# Substitutions in a nanobody against a 2Fe-2S ferredoxin-type protein

The target is a 2Fe-2S ferredoxin-type domain-containing protein from Gammaproteobacteria.

Target sequence: MSFKAKSDGHRVIFNGADVGMFCPKTSLLENFDKYNIDIPSLCRAGKCGCCKMVLIKGQVRHGKQSALSEDELEENIVLACCAYSESDIEIELY

Starting nanobody, numbered sequentially along the chain: EVQLVESGGGLVKPGGSLRLSCAASGFTSSIYMNFWFRQAPGKEREFVSAIDPRGYENYADSVKGRFTISRDNAKNSLYLQMNSLRAEDTAVYYCVTVVREGSKLRAYWGQGTLVTVSS

This is the structural model for those sequences.
């Protein structure tokens, strides 16, 4: 039996609860979908802003997005539909 | 029970203006966000504008500077002021309200109001 090593997953705490490991190659929203956690989404493309969350600890990388202002980015508001984990994170609903 | 009714659509010439309204009723839960979406014939629905719980507004690039979203919480109404209209703005416009229902969010869509921009 070959053992498959765990890939570049990151531990995610959501609203204070440990969710599990997120794949950094898929969006936060796609990872939450896999765990059957409903994060608000409409466009799922970084345009409408429905998927806003607040990043408490750790780092994410955003793909292309147009829904967040500079002020919102400075307040650690992130778009789940186009953000990817870069470290273990703690994150909450907006 | 829950109803969103859009109004204010119609036929207008390029360069004209229209104001869309959305009257909401039947909600028993708190509102999270309000949106306008539109769908042109033969195209997918697309985002137009949003306003969030903190009052941040957001607009699609194609309408920025021409459209303004607003809401009147006392009247449970959402508005879209559309100025400098172009033929490409022709679409059915939908009011969308996302509410908090317990630990979940749920989207409600209106029936739509038709806007036709033509010479």

All structures and binding effects described here are computed, not measured.

## Asp52→Ser

If Asp52→Ser were made in the starting nanobody, binding would be expected to suffer severely. In the parent, this CDR2 aspartate forms a salt bridge with target Lys52 and both hydrogen-bonds to and rests against target Tyr94. The serine design cannot be placed reliably on the target. The carboxylate probably earns more from these partners than it loses by lying near the target's negatively charged Glu72.

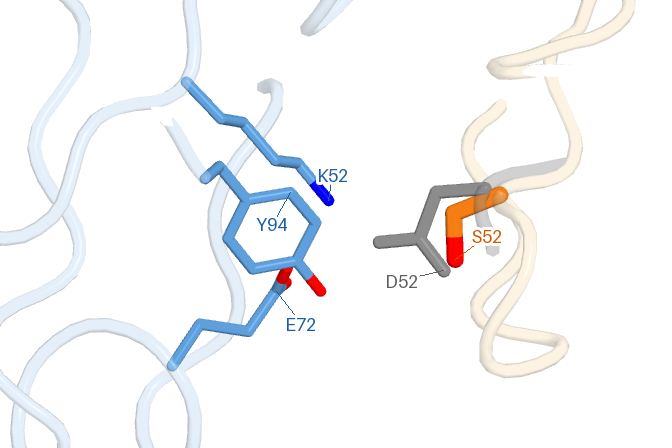
Asp52→Ser laid onto the parent's pose near target Lys52, Glu72 and Tyr94, with the old side chain gray, the new one orange and target residues blue. These views use one predicted model apiece and draw its polar contacts as dashes; only those that persist from model to model count as bonds in the text.

## Tyr32→Phe and Arg54→Gln

Together, Tyr32→Phe and Arg54→Gln seem to hurt predicted binding badly. In CDR1, the parent's Tyr32 lies against target Pro40 and Tyr94 and hydrogen-bonds to the backbone of Cys50. In CDR2, Arg54 pairs with target Glu75 and touches and hydrogen-bonds to Tyr94. No dependable complex emerges for this design, and the missing hydroxyl, the missing charge or both could be responsible.

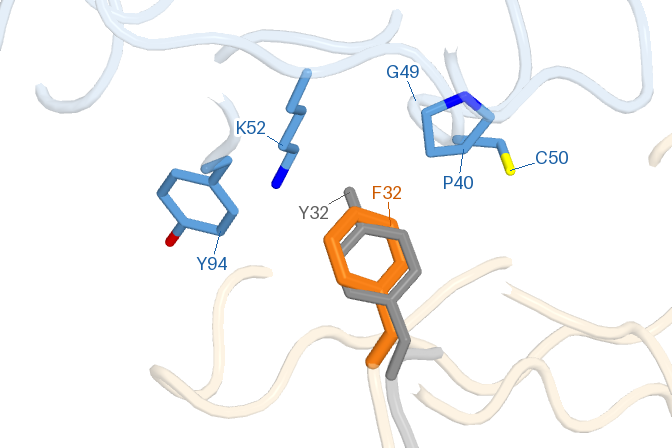
Tyr32→Phe beside target Pro40, Cys50 and Tyr94.

## Met33→Thr and Arg54→Ile

As long as Met33→Thr and Arg54→Ile are included, the binder is predicted to fall far short of the parent. Met33 in CDR1 normally covers target Gly49, which the shorter threonine may not reach. Isoleucine cannot reproduce the arginine's polar bonds to target Glu75 and Tyr94. Both explanations remain inferences, since the design's binding mode is uncertain.

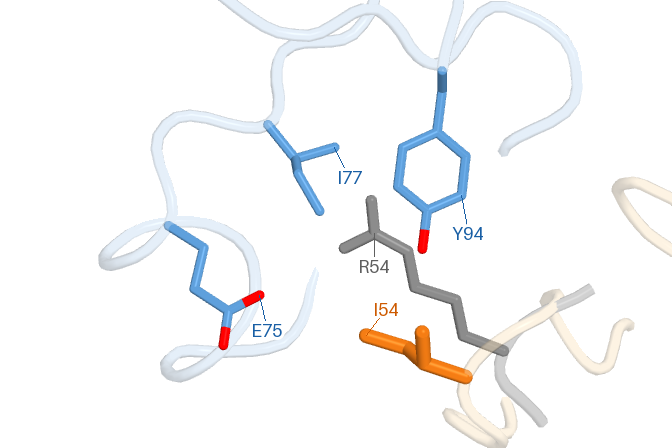
Arg54→Ile beside target Glu75, Ile77 and Tyr94.

## Met33→Ser and Arg100→Leu

If Met33→Ser and Arg100→Leu are introduced, the computed verdict is severe impairment. There is no trustworthy structure to inspect, but serine offers less surface to target Gly49 than methionine does. Leucine also lacks the side-chain donors of CDR3's Arg100, a residue that hydrogen-bonds to the backbone of target Tyr94. Both designs that shorten Met33 fare poorly, though neither isolates it.

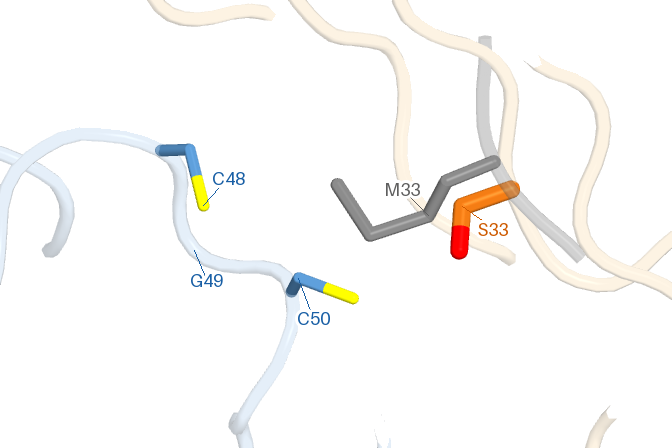
Met33→Ser beside target Cys48, Gly49 and Cys50.

## Ala107→Ile

Introducing Ala107→Ile is predicted to raise binding. This CDR3 alanine only grazes target Leu42, whereas isoleucine packs against it. Binder Val96 and Trp109 also gain contact with Leu42, and binder Met33 reaches target Cys50, although binder Tyr32 loses its hydrogen bond there. A larger side chain plausibly helps enclose the target's loop leucine. This design becomes the parent.

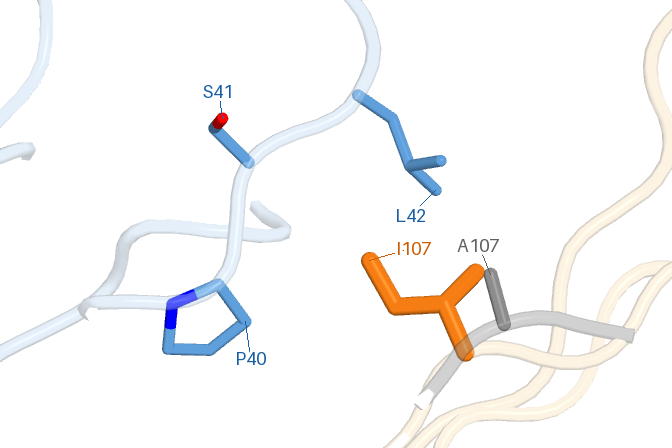
Ala107→Ile beside target Pro40, Ser41 and Leu42.

## Asn58→Glu and Leu105→Asp

If Asn58→Glu and Leu105→Asp were made, modelled binding would be heavily compromised. Asn58 in CDR2 hydrogen-bonds to the backbone of target Lys47 and touches Ala67, while Leu105 in CDR3 leans on target Pro40. The design finds no convincing placement. Either new carboxylate may be costly to strip of water where a neutral side chain sits in the parent.

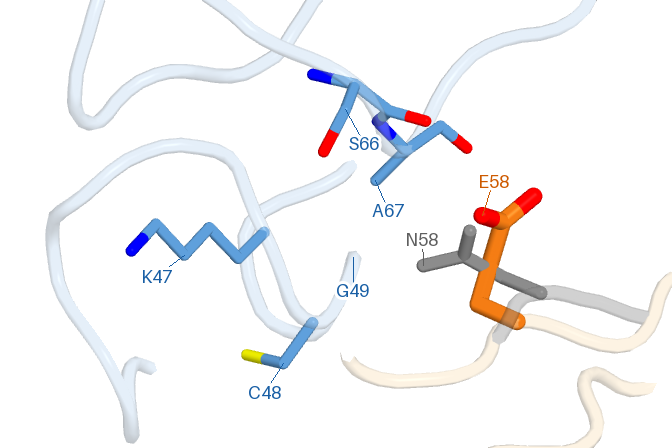
Asn58→Glu beside target Lys47, Ser66 and Ala67.

## Glu101→Val

The Glu101→Val substitution seems to do essentially nothing to predicted binding. Neither residue makes a lasting contact with the target from this CDR3 position, which probably explains why a change in both charge and shape is tolerated. The parent keeps its glutamate.

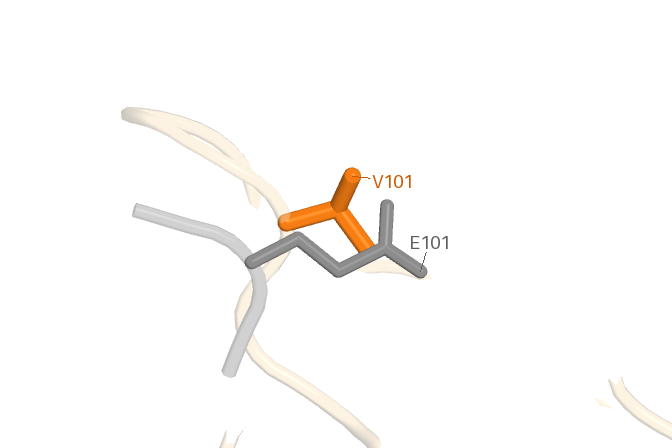
Glu101→Val, with no target residue close enough to draw.

## Pro53→Val and Val96→Phe

With Pro53→Val and Val96→Phe included, the binder is expected to underperform the parent by a wide margin. Position 53 in CDR2 still meets target Tyr94, and position 96 in CDR3 still meets target Leu42. Only binder Trp109's contact with Leu42 disappears, so the contacts hardly explain the size of the drop. Crowding by the phenyl ring or loss of proline's rigidity might contribute.

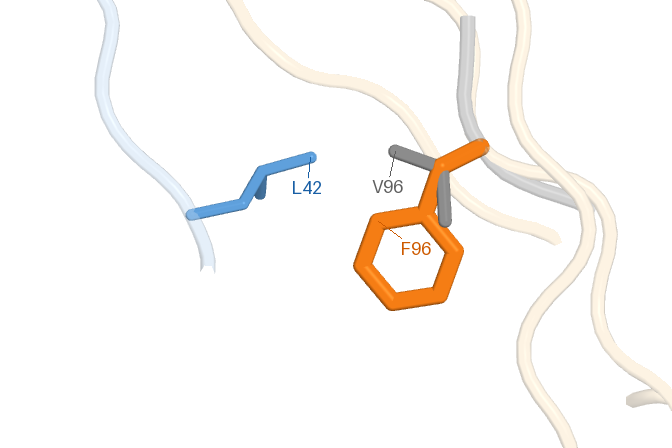
Val96→Phe beside target Leu42.

## Asn34→Met and Ile107→Glu

If Asn34→Met and Ile107→Glu are introduced, the predicted verdict is improvement. Position 34 in CDR1 has no persistent target contact before or after, so any effect is probably indirect. Glu107 keeps isoleucine's contact with target Leu42, presumably through its methylene groups.

Elsewhere, binder Val98 now meets target Leu42 and Cys50, and binder Arg100 hydrogen-bonds to the backbone of target Asp38. Binder Pro53 and Trp109 lose their packing. The credit cannot be divided between the substitutions, and both pass into the new parent.

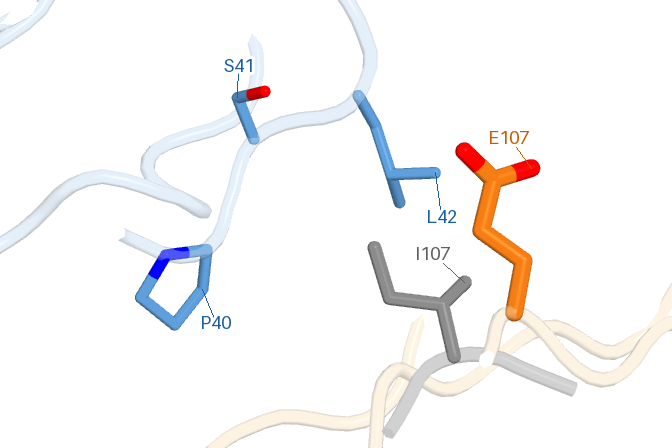
Ile107→Glu beside target Pro40, Ser41 and Leu42.

## Asp52→Ser and Glu107→His

Introducing Asp52→Ser with Glu107→His sharply lowers computed binding. Serine again removes the charge that pairs with target Lys52, and histidine replaces a residue resting on target Leu42. The resulting complex is too uncertain to interpret. Because Asp52→Ser alone is so damaging in the starting nanobody, this design says little about histidine.

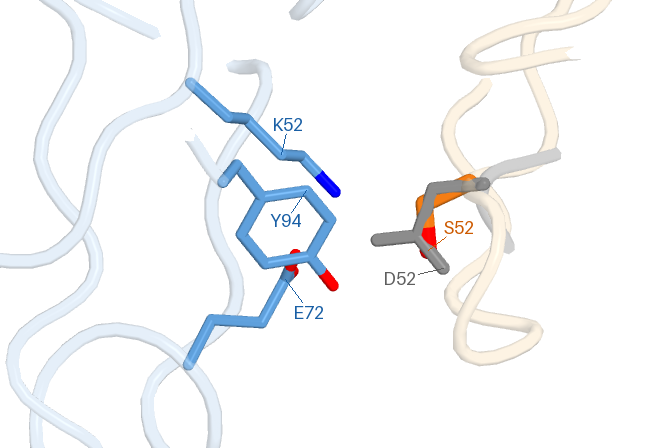
Asp52→Ser laid onto the parent's pose near target Lys52, Glu72 and Tyr94.

## Asn58→Trp and Val96→Trp

If Asn58→Trp and Val96→Trp were made, binding would be expected to weaken greatly. In the parent, compact side chains serve both sites: Asn58 at target Lys47 and Ala67, and Val96 at target Leu42. A bulky indole may not fit at one or both, but without a reliable bound structure a clash is only a guess.

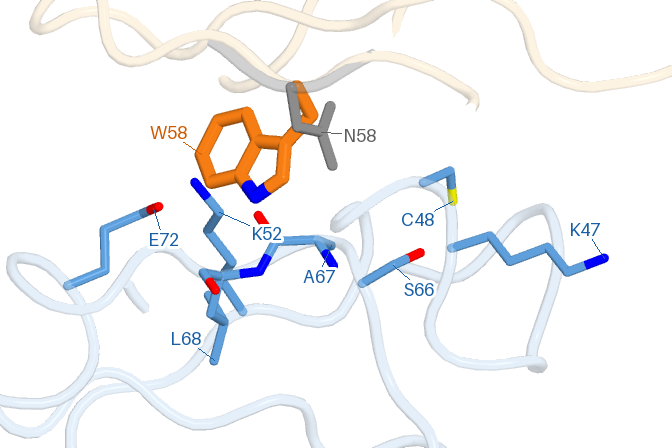
Asn58→Trp laid onto the parent's pose near target Lys47, Lys52 and Ala67.

## Ala50→Val and Arg54→Trp

The combination of Ala50→Val and Arg54→Trp seems to do great harm to modelled binding. Ala50 in CDR2 just brushes target Cys48 and may have little room to grow. Tryptophan could in principle lie against target Tyr94 as Arg54 does, but it cannot form the salt bridge to target Glu75. The design has no well-defined binding mode to distinguish these possibilities.

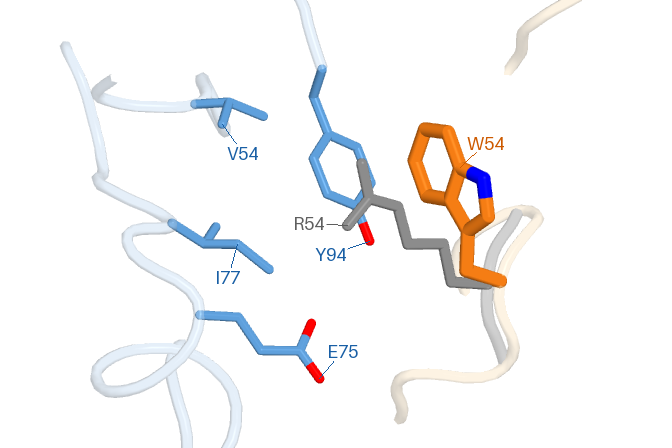
Arg54→Trp laid onto the parent's pose near target Val54, Glu75, Ile77 and Tyr94.

## Glu107→Leu

As long as it carries Glu107→Leu, the binder is predicted to trail the parent. Leucine still touches target Leu42, but binder Val98 loses its packing and binder Arg100 loses its bond to target Asp38. New contacts from binder Tyr32 and Pro53 to target Tyr94, and from binder Leu105 to target Leu93, apparently do not compensate. How residue 107 positions the rest of CDR3 may matter more than how hydrophobic it is.

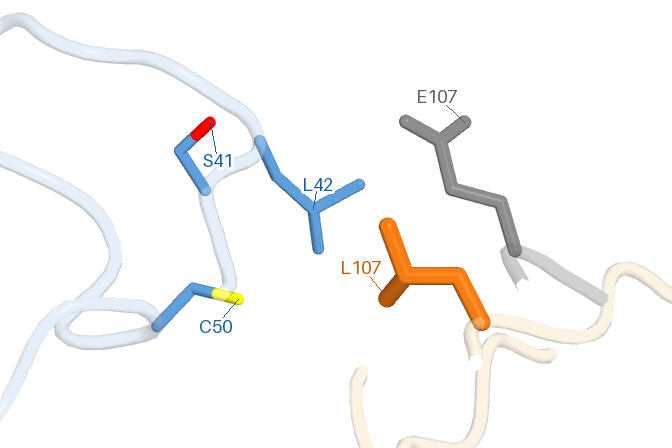
Glu107→Leu beside target Ser41, Leu42 and Cys50.

## Tyr56→Phe

If Tyr56→Phe is introduced, the computed verdict is a large impairment. The ring in CDR2 still rests on target Glu72, but without its hydroxyl it loses the hydrogen bond to Glu75 in the same target helix. Binder Val96, Val98 and Arg100 also lose contacts, while binder Tyr32 and Pro53 regain some. This single substitution suggests that a polar link to Glu75 helps seat the binder.

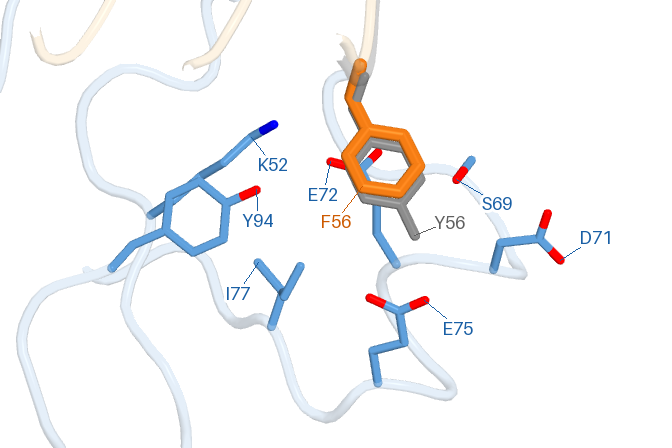
Tyr56→Phe beside target Asp71, Glu72 and Glu75.

## Glu57→Ile and Leu105→Trp

Introducing Glu57→Ile and Leu105→Trp is expected to strengthen binding. The parent's Leu105 lies along target Asp38, Ile39 and Pro40. Tryptophan keeps these contacts, extends to target Leu93 and adds hydrogen bonds with Asp38, involving the backbone of each residue. Binder Tyr32 recovers its bond to target Cys50 and binder Pro53 its packing on target Tyr94, while binder Val96 and Arg100 lose their contacts.

Position 57 in CDR2 makes no steady contact in either form. The broad indole is therefore the likelier contributor, though it is not tested alone. Both substitutions carry forward.

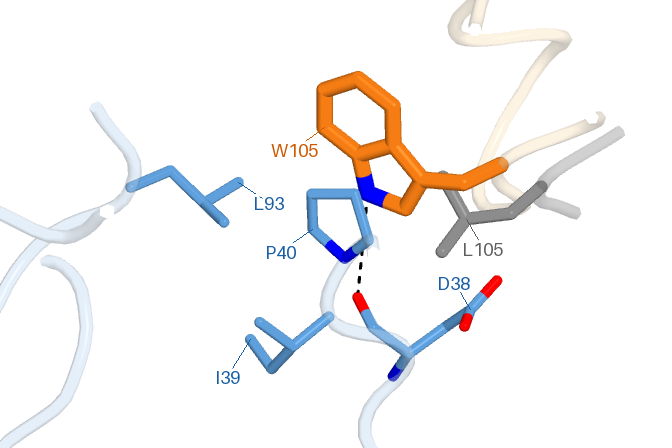
Leu105→Trp beside target Asp38, Ile39, Pro40 and Leu93.

## Tyr56→Arg

If Tyr56→Arg were made, predicted binding would stay about the same. Arginine packs against target Glu72 as tyrosine does and forms salt bridges with both Glu72 and Glu75, while binder Tyr32 loses its bond to target Cys50. Unlike phenylalanine, arginine retains a polar link to Glu75, which may explain the tolerance. The parent stays as it is.

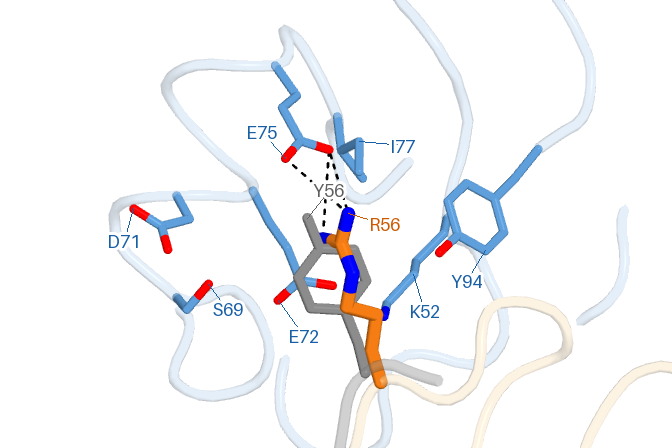
Tyr56→Arg beside target Asp71, Glu72 and Glu75.

## The resulting nanobody

The best design carries Asn34→Met, Glu57→Ile, Leu105→Trp and Ala107→Glu, the last by way of isoleucine. It is predicted to bind far better than the starting nanobody, with a confidently modelled interface.

Final sequence: EVQLVESGGGLVKPGGSLRLSCAASGFTSSIYMMFWFRQAPGKEREFVSAIDPRGYINYADSVKGRFTISRDNAKNSLYLQMNSLRAEDTAVYYCVTVVREGSKWREYWGQGTLVTVSS

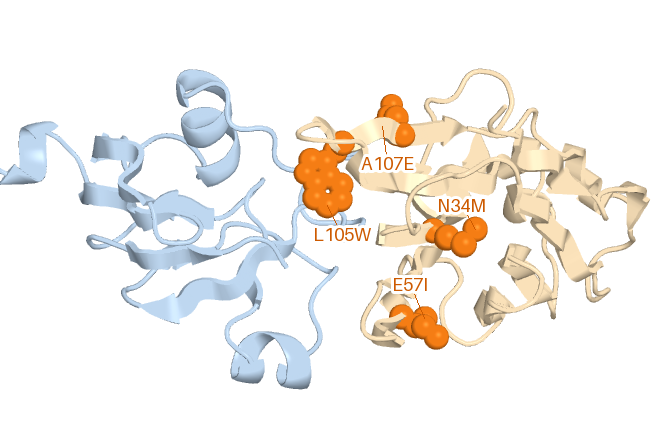
The whole final complex, with the target pale blue, the binder pale orange and the side chains that differ from the start as orange spheres.

## What this target wants from a binder

The predictions favor polar partners in CDR2. Binder Asp52 supplies a carboxylate for target Lys52 and Tyr94, and binder position 56 does well with a long hydrogen-bond donor, tyrosine or arginine, that reaches target Glu75. Single substitutions support both preferences.

On the target's loops, the predictions favor close packing. Binder Phe35, Phe37, Val98 and Glu107 surround target Leu42, while binder Met33, Phe35 and Phe47 cover the target stretch from Lys47 to Cys50. Glutamate is preferred to leucine at binder position 107. At position 105, tryptophan, tested only alongside Ile57, offers both surface and hydrogen bonding to the loop around target Asp38.

The predictions argue against removing the charge at binder position 52 or the polar group at 56. Binder Tyr32, Met33, Ala50, Pro53, Arg54, Asn58, Val96 and Arg100 are safest left alone, and aspartate is best avoided at 105, although the evidence for these comes only from paired substitutions.